Scientist: What is the starting design, and how does it sit on its target? I have a 90-residue minibinder and ribonuclease H from Actinobacillus succinogenes.

The target is: MRKQIEIFTDGSCLGNPGVGGIGVVLRYKQHEKTLSKGYFQTTNNRMELRAVIEALNLLKEPCEIILHSDSQYMKNGITQWIFNWKKNNWRASTGKPVKNQDLWIALDSAIQPHTIHWRWVKGHSGHRENEMCDELAKQGAENPTLEDTGYRQD

The starting binder is: MSEKAKFMRKEFRKIIREALDAAAKRGPTPMGILKQDTDMEFEDNMDDILNRAGLRPNHRNRDIAREIYGEVLKKVHKEFKAELKAKAKQ

In silico complex, binder last:
Amino acid sequence: MRKQIEIFTDGSCLGNPGVGGIGVVLRYKQHEKTLSKGYFQTTNNRMELRAVIEALNLLKEPCEIILHSDSQYMKNGITQWIFNWKKNNWRASTGKPVKNQDLWIALDSAIQPHTIHWRWVKGHSGHRENEMCDELAKQGAENPTLEDTGYRQD
Amino acid sequence: MSEKAKFMRKEFRKIIREALDAAAKRGPTPMGILKQDTDMEFEDNMDDILNRAGLRPNHRNRDIAREIYGEVLKKVHKEFKAELKAKAKQ
């Protein structure tokens, strides 16, 4: 039987583009783990994607996951856009490469081993874990230590 | 807010038209795929447009922007479909 894990994520960006951060709360039974990282130059959408990628990277085995996120951008990509992107070699119908393609590919790869039940929540809904992630992401953004490799300002 | 909404409508229309016009140059594309592409471009640019409108990109203002975008998208898609239909009769 796969471990059943609850994950909460959030991304933040102070300037957008600008300094950003991610927050993660991971729960297994009575255990809780948190993650906070900050990036010198990024966007809010990239931080939303990276928060999930980094959360999944904490896992050592395939899991059954309830994953909470307030990102409409990620929801649209995962539930709608990614299927045509993969068919079209990651190009939009405009002919341009899909923005944030590097992170979308990484996210698609990271989710494959797991069974993920997405929970799309409203931001600032009063849920404890979502508020924790928001604060962790802000803390990361206030203390950046990482480059968002693959971020290109167009 | 009326002036801010007017600014956002103009910017969203620009995003949608540029995406549709570029796709039209590459050949026929289903409207569902065109909608996905315009939605992606909108989401990539929404926060910048909010900032330029003098609005903080918080959840409430993003919801407002999404509503405005939805209204503009309907109008522009209707216009675009009419353009395609007119060209098909030539």
């Amino acid at each position: 039987m796969r471990k059943q894990i609850e994950i909460f994520t959030d991304g933040s960006c102070l300037g957008n583009p600008g300094v950003g951060g991610i927050g993660v709360v991971l729960r297994y039974k009575q255990h809780e783990k948190t993650l906070s990282k900050g990036y010198f130059q990024t966007t809010n959408n990239r931080m939303e994607l990276r928060a999930v990628i980094e959360a999944l990277n904490l896992l050592k085995e395939p899991c059954e996951i309830i994953l909470h996120s307030d990102s409409q951008y990620m929801k649209n990509g995962i539930t709608q856009w990614i299927f045509n992107w993969k068919k079209n070699n990651w190009r939009a119908s405009t002919g341009k490469p899909v923005k944030n393609q590097d992170l979308w590919i990484a996210l698609d790869s990271a989710i494959q081993p797991h069974t993920i039940h997405w929970r799309w929540v409203k931001g600032h809904s009063g849920h404890r874990e979502n508020e924790m992630c928001d604060e962790l992401a802000k803390q990361g953004a206030e203390n950046p230590t990482l480059e968002d490799t693959g971020y290109r300002q167009d | 807010m009326s002036e801010k909404a007017k600014f956002m409508r103009k910017e969203f229309r620009k995003i949608i038209r540029e995406a549709l016009d570029a796709a039209a140059k590459r050949g026929p594309t289903p409207m569902g795929i065109l909608k996905q592409d315009t939605d992606m471009e909108f989401e990539d640019n929404m926060d910048d447009i909010l900032n330029r409108a003098g609005l903080r990109p918080n959840h409430r203002n993003r919801d407002i922007a999404r509503e405005i975008y939805g209204e503009v998208l309907k109008k522009v898609h209707k216009e675009f479909k009419a353009e395609l239909k007119a060209k098909a009769k030539q």

Colleague: Helix 2 of the binder makes most of the contact. Its Q36, D39, M40, E43 and D44 lie across an aromatic patch formed by the target's Y73, W81 and W85. Helix 1 and binder D37 meet the target loop from A92 to G95, while helix 3 reaches target Q72, K122 and G123. All structures and outcomes here are computed, not measured. Each design is compared with the parent, meaning the best design so far.

Scientist: What does R66P do, in helix 3?

Colleague: The modelled interface deteriorates. The arginine rests against target Q72, whereas proline finds no lasting partner, and binder A23 and D37 lose packing against target S93 and A92, respectively. Proline lacks arginine's reach and may also disturb the helix.

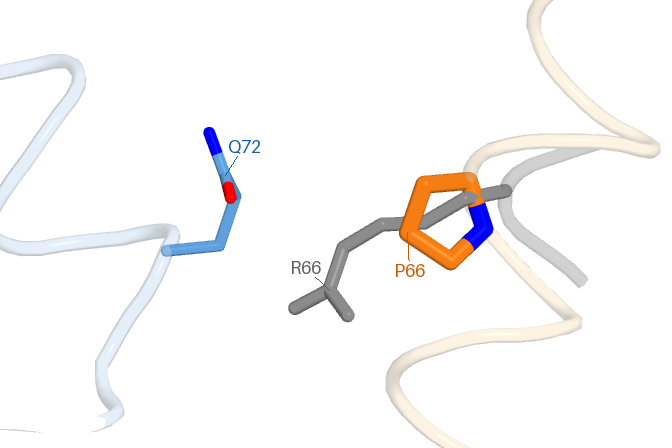
R66P beside target Q72, with the old side chain in gray, the new one in orange and the target in blue. In every panel, a dashed line is a polar contact in that particular model; the description keeps to bonds found in a majority of the models.

Scientist: And D47R, in helix 2?

Colleague: The modelled interface is about the same, so the parent stays. Aspartate lies against target N16 and hydrogen-bonds to it, while arginine leans on target N44 instead. The new contact may offset the loss, despite the reversed charge.

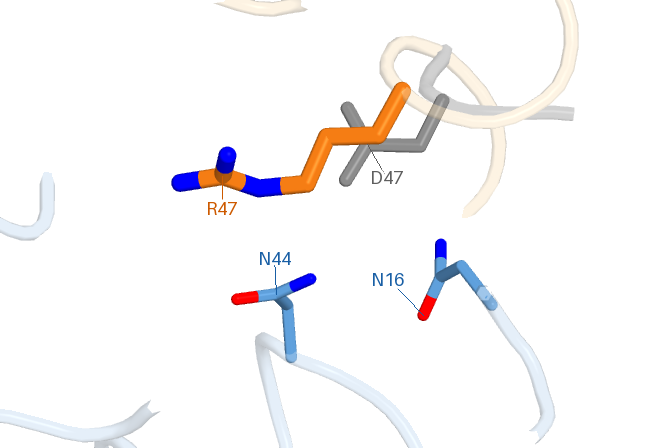
D47R with target N16 and N44.

Scientist: What about N45Y, in the same binder helix?

Colleague: It leaves the modelled interface essentially unchanged and is not kept. The asparagine only grazes target K99, and tyrosine grazes K99 and D154. Binder D47 switches its hydrogen bond from target N16 to N44, and binder A23 loses its packing against target S93. The ring seems to find little surface to cover.

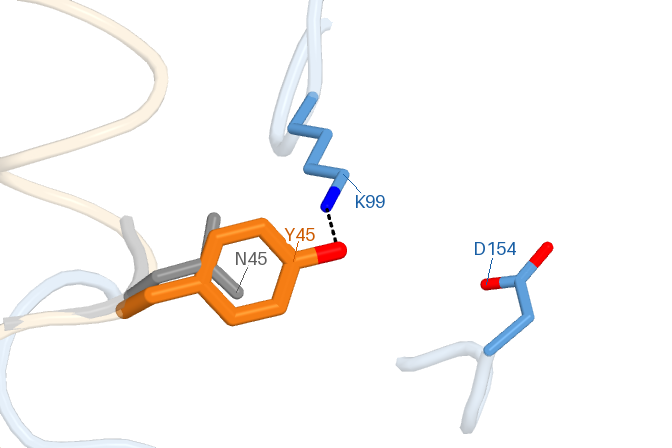
Binder edit N45Y with target K99 and D154.

Scientist: How does R26E fare, in helix 1?

Colleague: The modelled interface holds about level, and the parent remains. Arginine hydrogen-bonds to the backbone of target S93 and lies along T94 and G95. Glutamate merely skims that loop, and binder D47 loses its hydrogen bond to target N16. The contacts don't explain why these losses cost so little.

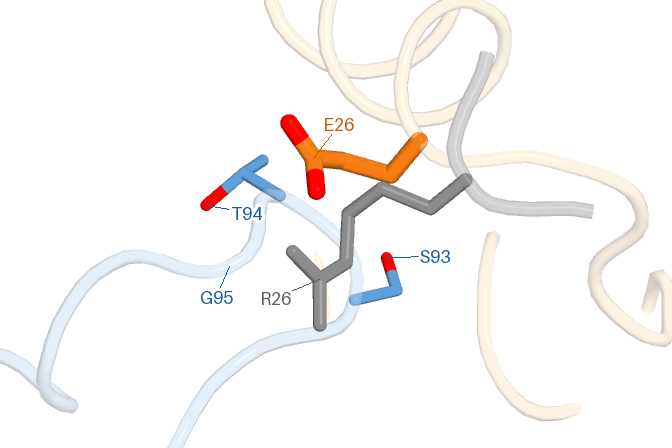
R26E with target S93, T94 and G95.

Scientist: What happens with L34M, in helix 2?

Colleague: There is no real change in the modelled interface, so leucine stays. It only brushes target S93, and methionine makes no consistent contact. This swap between hydrophobic side chains is probably too peripheral to matter.

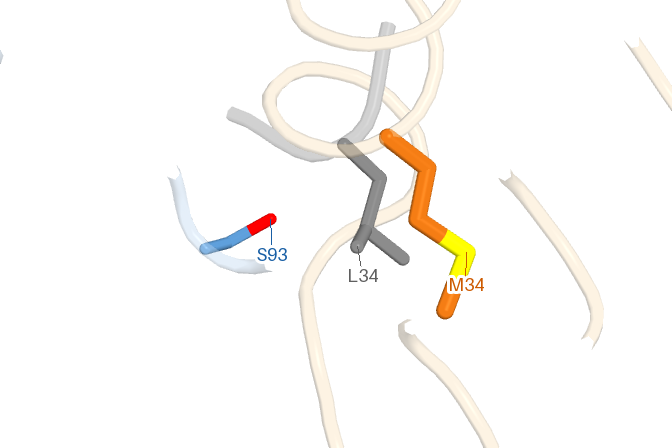
L34M with target S93.

Scientist: And M40H, further along that helix?

Colleague: The modelled interface improves greatly, and this design becomes the parent. Methionine sits against target W81 and W85. Histidine keeps that packing, extends it to Y73 and K99, and hydrogen-bonds to Y73. Binder D44 trades its hydrogen bond with target Y73 for one with N100, and binder D37 loses packing against target S93. Histidine plausibly suits this patch because its flat ring can nestle among aromatic side chains while a ring nitrogen pairs with the tyrosine hydroxyl.

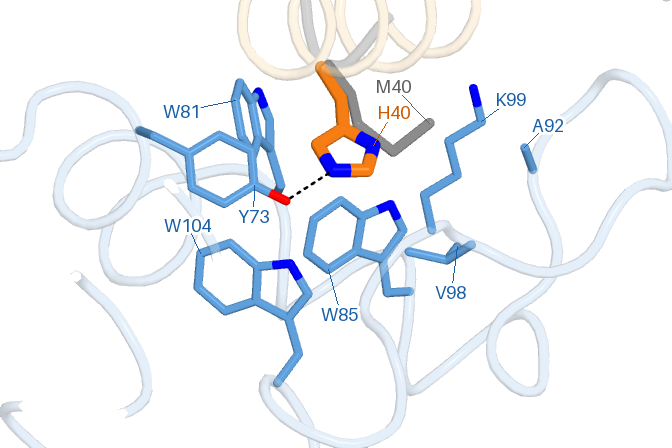
M40H among target residues including Y73, W81, W85 and K99.

Scientist: What does D37N do on that parent?

Colleague: The modelled interface deteriorates sharply. From helix 2, aspartate touches target A92 and hydrogen-bonds to both the backbone and side chain of S93. Asparagine simply rests against S93. Although similar in size, it replaces a charged oxygen acceptor with a neutral donor group, which probably spoils the match to this loop.

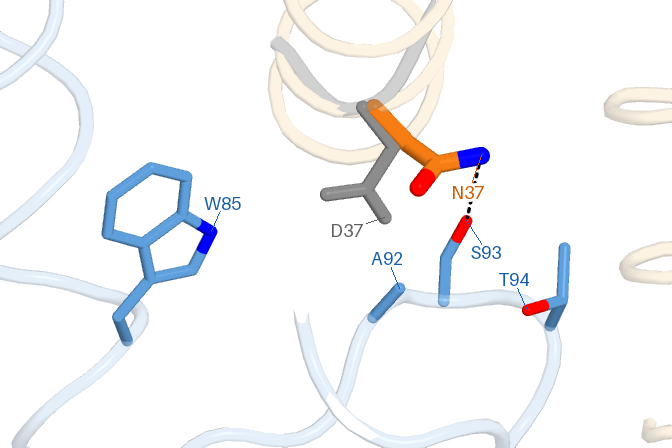
D37N with target W85, A92, S93 and T94.

Scientist: How about A23N, in helix 1?

Colleague: With that edit the modelled interface deteriorates. Alanine fits against target S93, which asparagine hardly contacts. Packing gained elsewhere, by binder D37 against target S93 and binder E41 against target K99, does not compensate. A small side chain may fit more easily beside the loop.

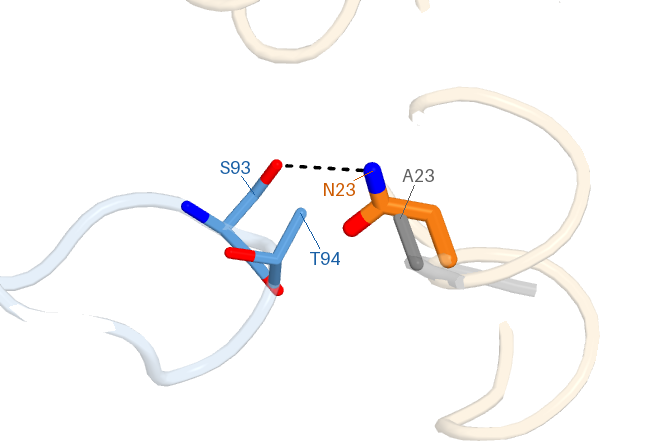
A23N with target S93 and T94.

Scientist: Back at binder position 47, what does D47N give?

Colleague: The modelled interface deteriorates. In this parent aspartate lies against target N16, while asparagine makes only glancing contact with N16 and N44. Arginine was tolerated on the earlier parent, so lost packing is a likelier explanation than lost negative charge alone.

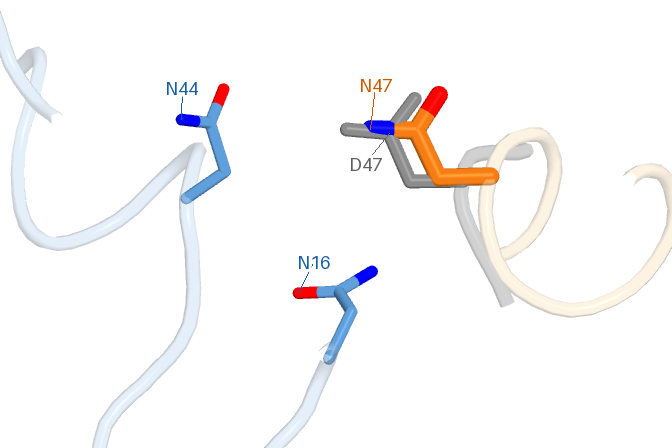
D47N with target N16 and N44.

Scientist: And R66E?

Colleague: Here the modelled interface deteriorates too. Glutamate scarcely reaches target Q72. Binder D39 also loses its packing against target W81, and binder E41 its salt bridge with target K99. Glutamate is comfortable in helices, so its shared outcome with proline suggests that arginine's reach to Q72 is useful.

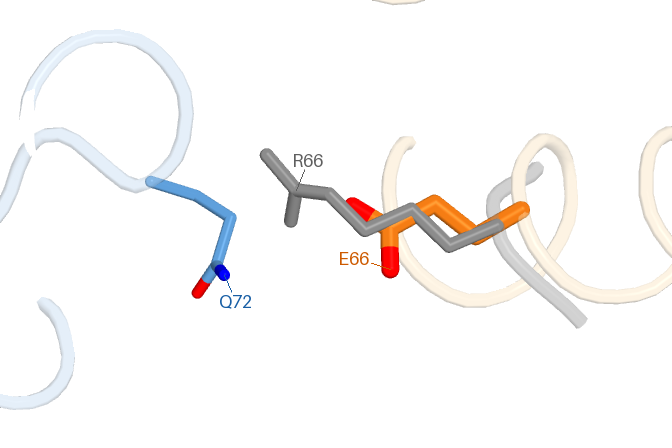
R66E with target Q72.

Scientist: What comes of A19V, in helix 1?

Colleague: The modelled interface improves, and the edit joins M40H in the parent. Both alanine and valine touch target T94 only lightly in this comparison, so the contacts don't account for the gain. Valine's extra nonpolar bulk might fill a little space beside the threonine.

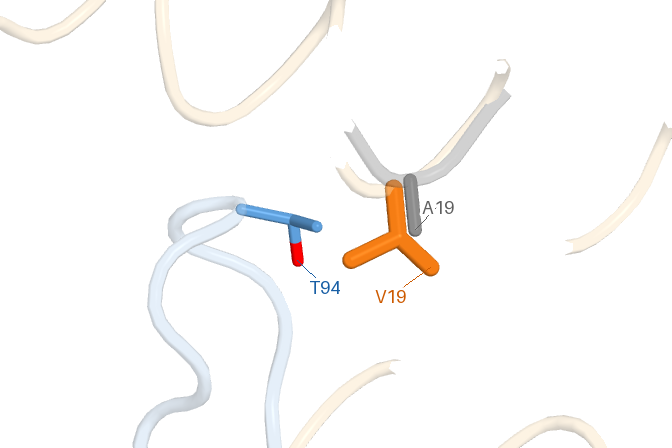
A19V with target T94.

Scientist: What about E41W, in helix 2?

Colleague: It makes the modelled interface deteriorate. Glutamate forms a salt bridge with target K99, and tryptophan has no stable contact with the target. The edit appears to give up a charge pair without gaining any packing from the large ring.

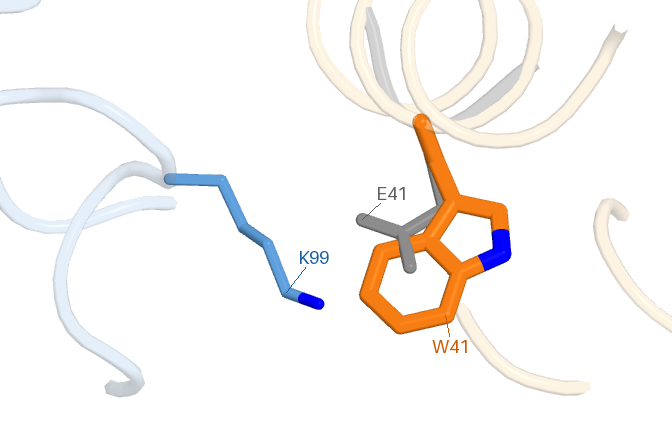
E41W with target K99.

Scientist: And D44V, a turn further along?

Colleague: The modelled interface improves, making this design the parent. Aspartate lies against target K99, forms a salt bridge with it and hydrogen-bonds to N100. Valine gives up those polar links but fits against Y73 and K99, and its backbone hydrogen-bonds to target N16. Nonpolar contact with the tyrosine ring and lysine's carbon chain may be worth more here than a charge, which is costly to shield from water.

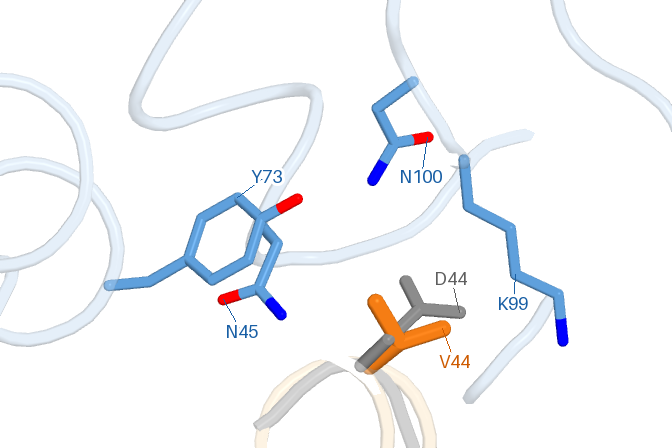
D44V with target N45, Y73, K99 and N100.

Scientist: What does valine do at binder position 40, as H40V?

Colleague: The modelled interface deteriorates severely, and the binder sits in a different pose. Histidine's hydrogen bond to target Y73 and its packing in the aromatic patch are gone. Valine instead meets target S36, with a hydrogen bond between their backbones. Shorter than methionine or histidine, it probably cannot fill the original site.

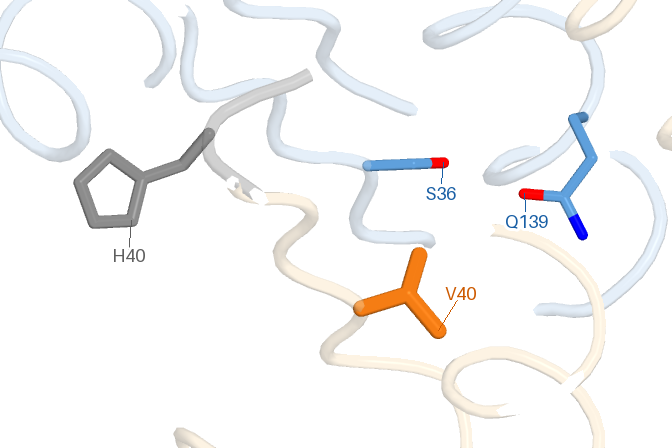
H40V with target S36 and Q139, the old binder laid onto the new pose.

Scientist: How does A24L fare, in helix 1?

Colleague: The modelled interface stays much as it is, and so the parent stands. Neither alanine nor leucine holds a contact with the target, so the added bulk presumably lies outside the interface.

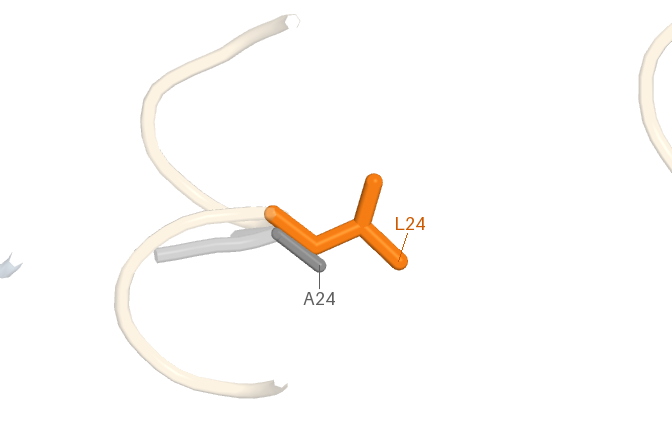
A24L, with no target residue close enough to be drawn.

Scientist: And L73S, in helix 3?

Colleague: The modelled interface deteriorates by a large margin, with a change of pose. Leucine has no persistent target contact, and serine just brushes target M132 in the new arrangement. The effect is probably indirect: leucine may help hold the binder's helices together, which a small polar side chain would do poorly.

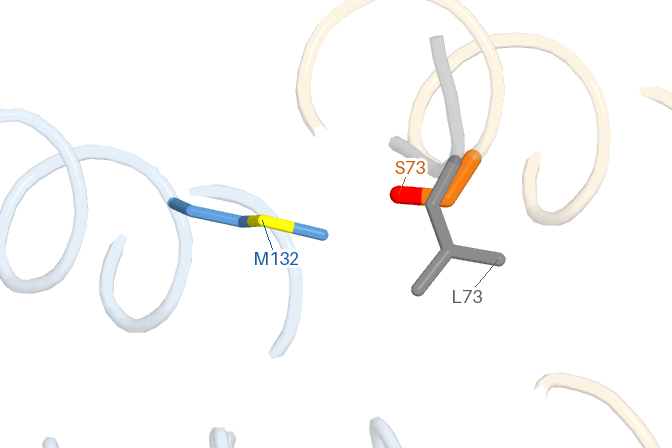
L73S with target M132, the old binder laid onto the new pose.

Scientist: Which design is best overall?

Colleague: The one carrying A19V, M40H and D44V. Its modelled interface improves greatly on the start and is predicted with confidence.

Its sequence is: MSEKAKFMRKEFRKIIREVLDAAAKRGPTPMGILKQDTDHEFEVNMDDILNRAGLRPNHRNRDIAREIYGEVLKKVHKEFKAELKAKAKQ

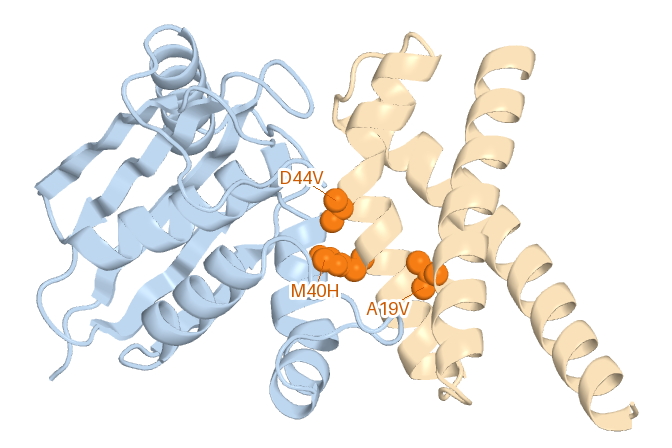
The whole final complex, with the target in pale blue, the binder in pale orange and the side chains from A19V, M40H and D44V as orange spheres.

Scientist: So what does this target want from a binder?

Colleague: The predictions favor a helix laid across target Y73, W81 and W85, with histidine at binder position 40 supplying both a ring and a hydrogen bond. They strongly favor aspartate at 37, bonding to target S93. Around target K99, they prefer a negative charge at binder position 41 and nonpolar valine at 44. Support comes from valine at 19 beside target T94, small alanine at 23 against target S93, a side chain at 47 that stays against target N16 or N44, and long arginine at 66 reaching target Q72.

The edits tried at binder positions 24, 26, 34 and 45 make little difference. The predictions argue against asparagine at 23, 37 or 47, valine at 40, tryptophan at 41, and proline or glutamate at 66. They also favor keeping the binder's hydrophobic L73, even though it makes no lasting contact with the target.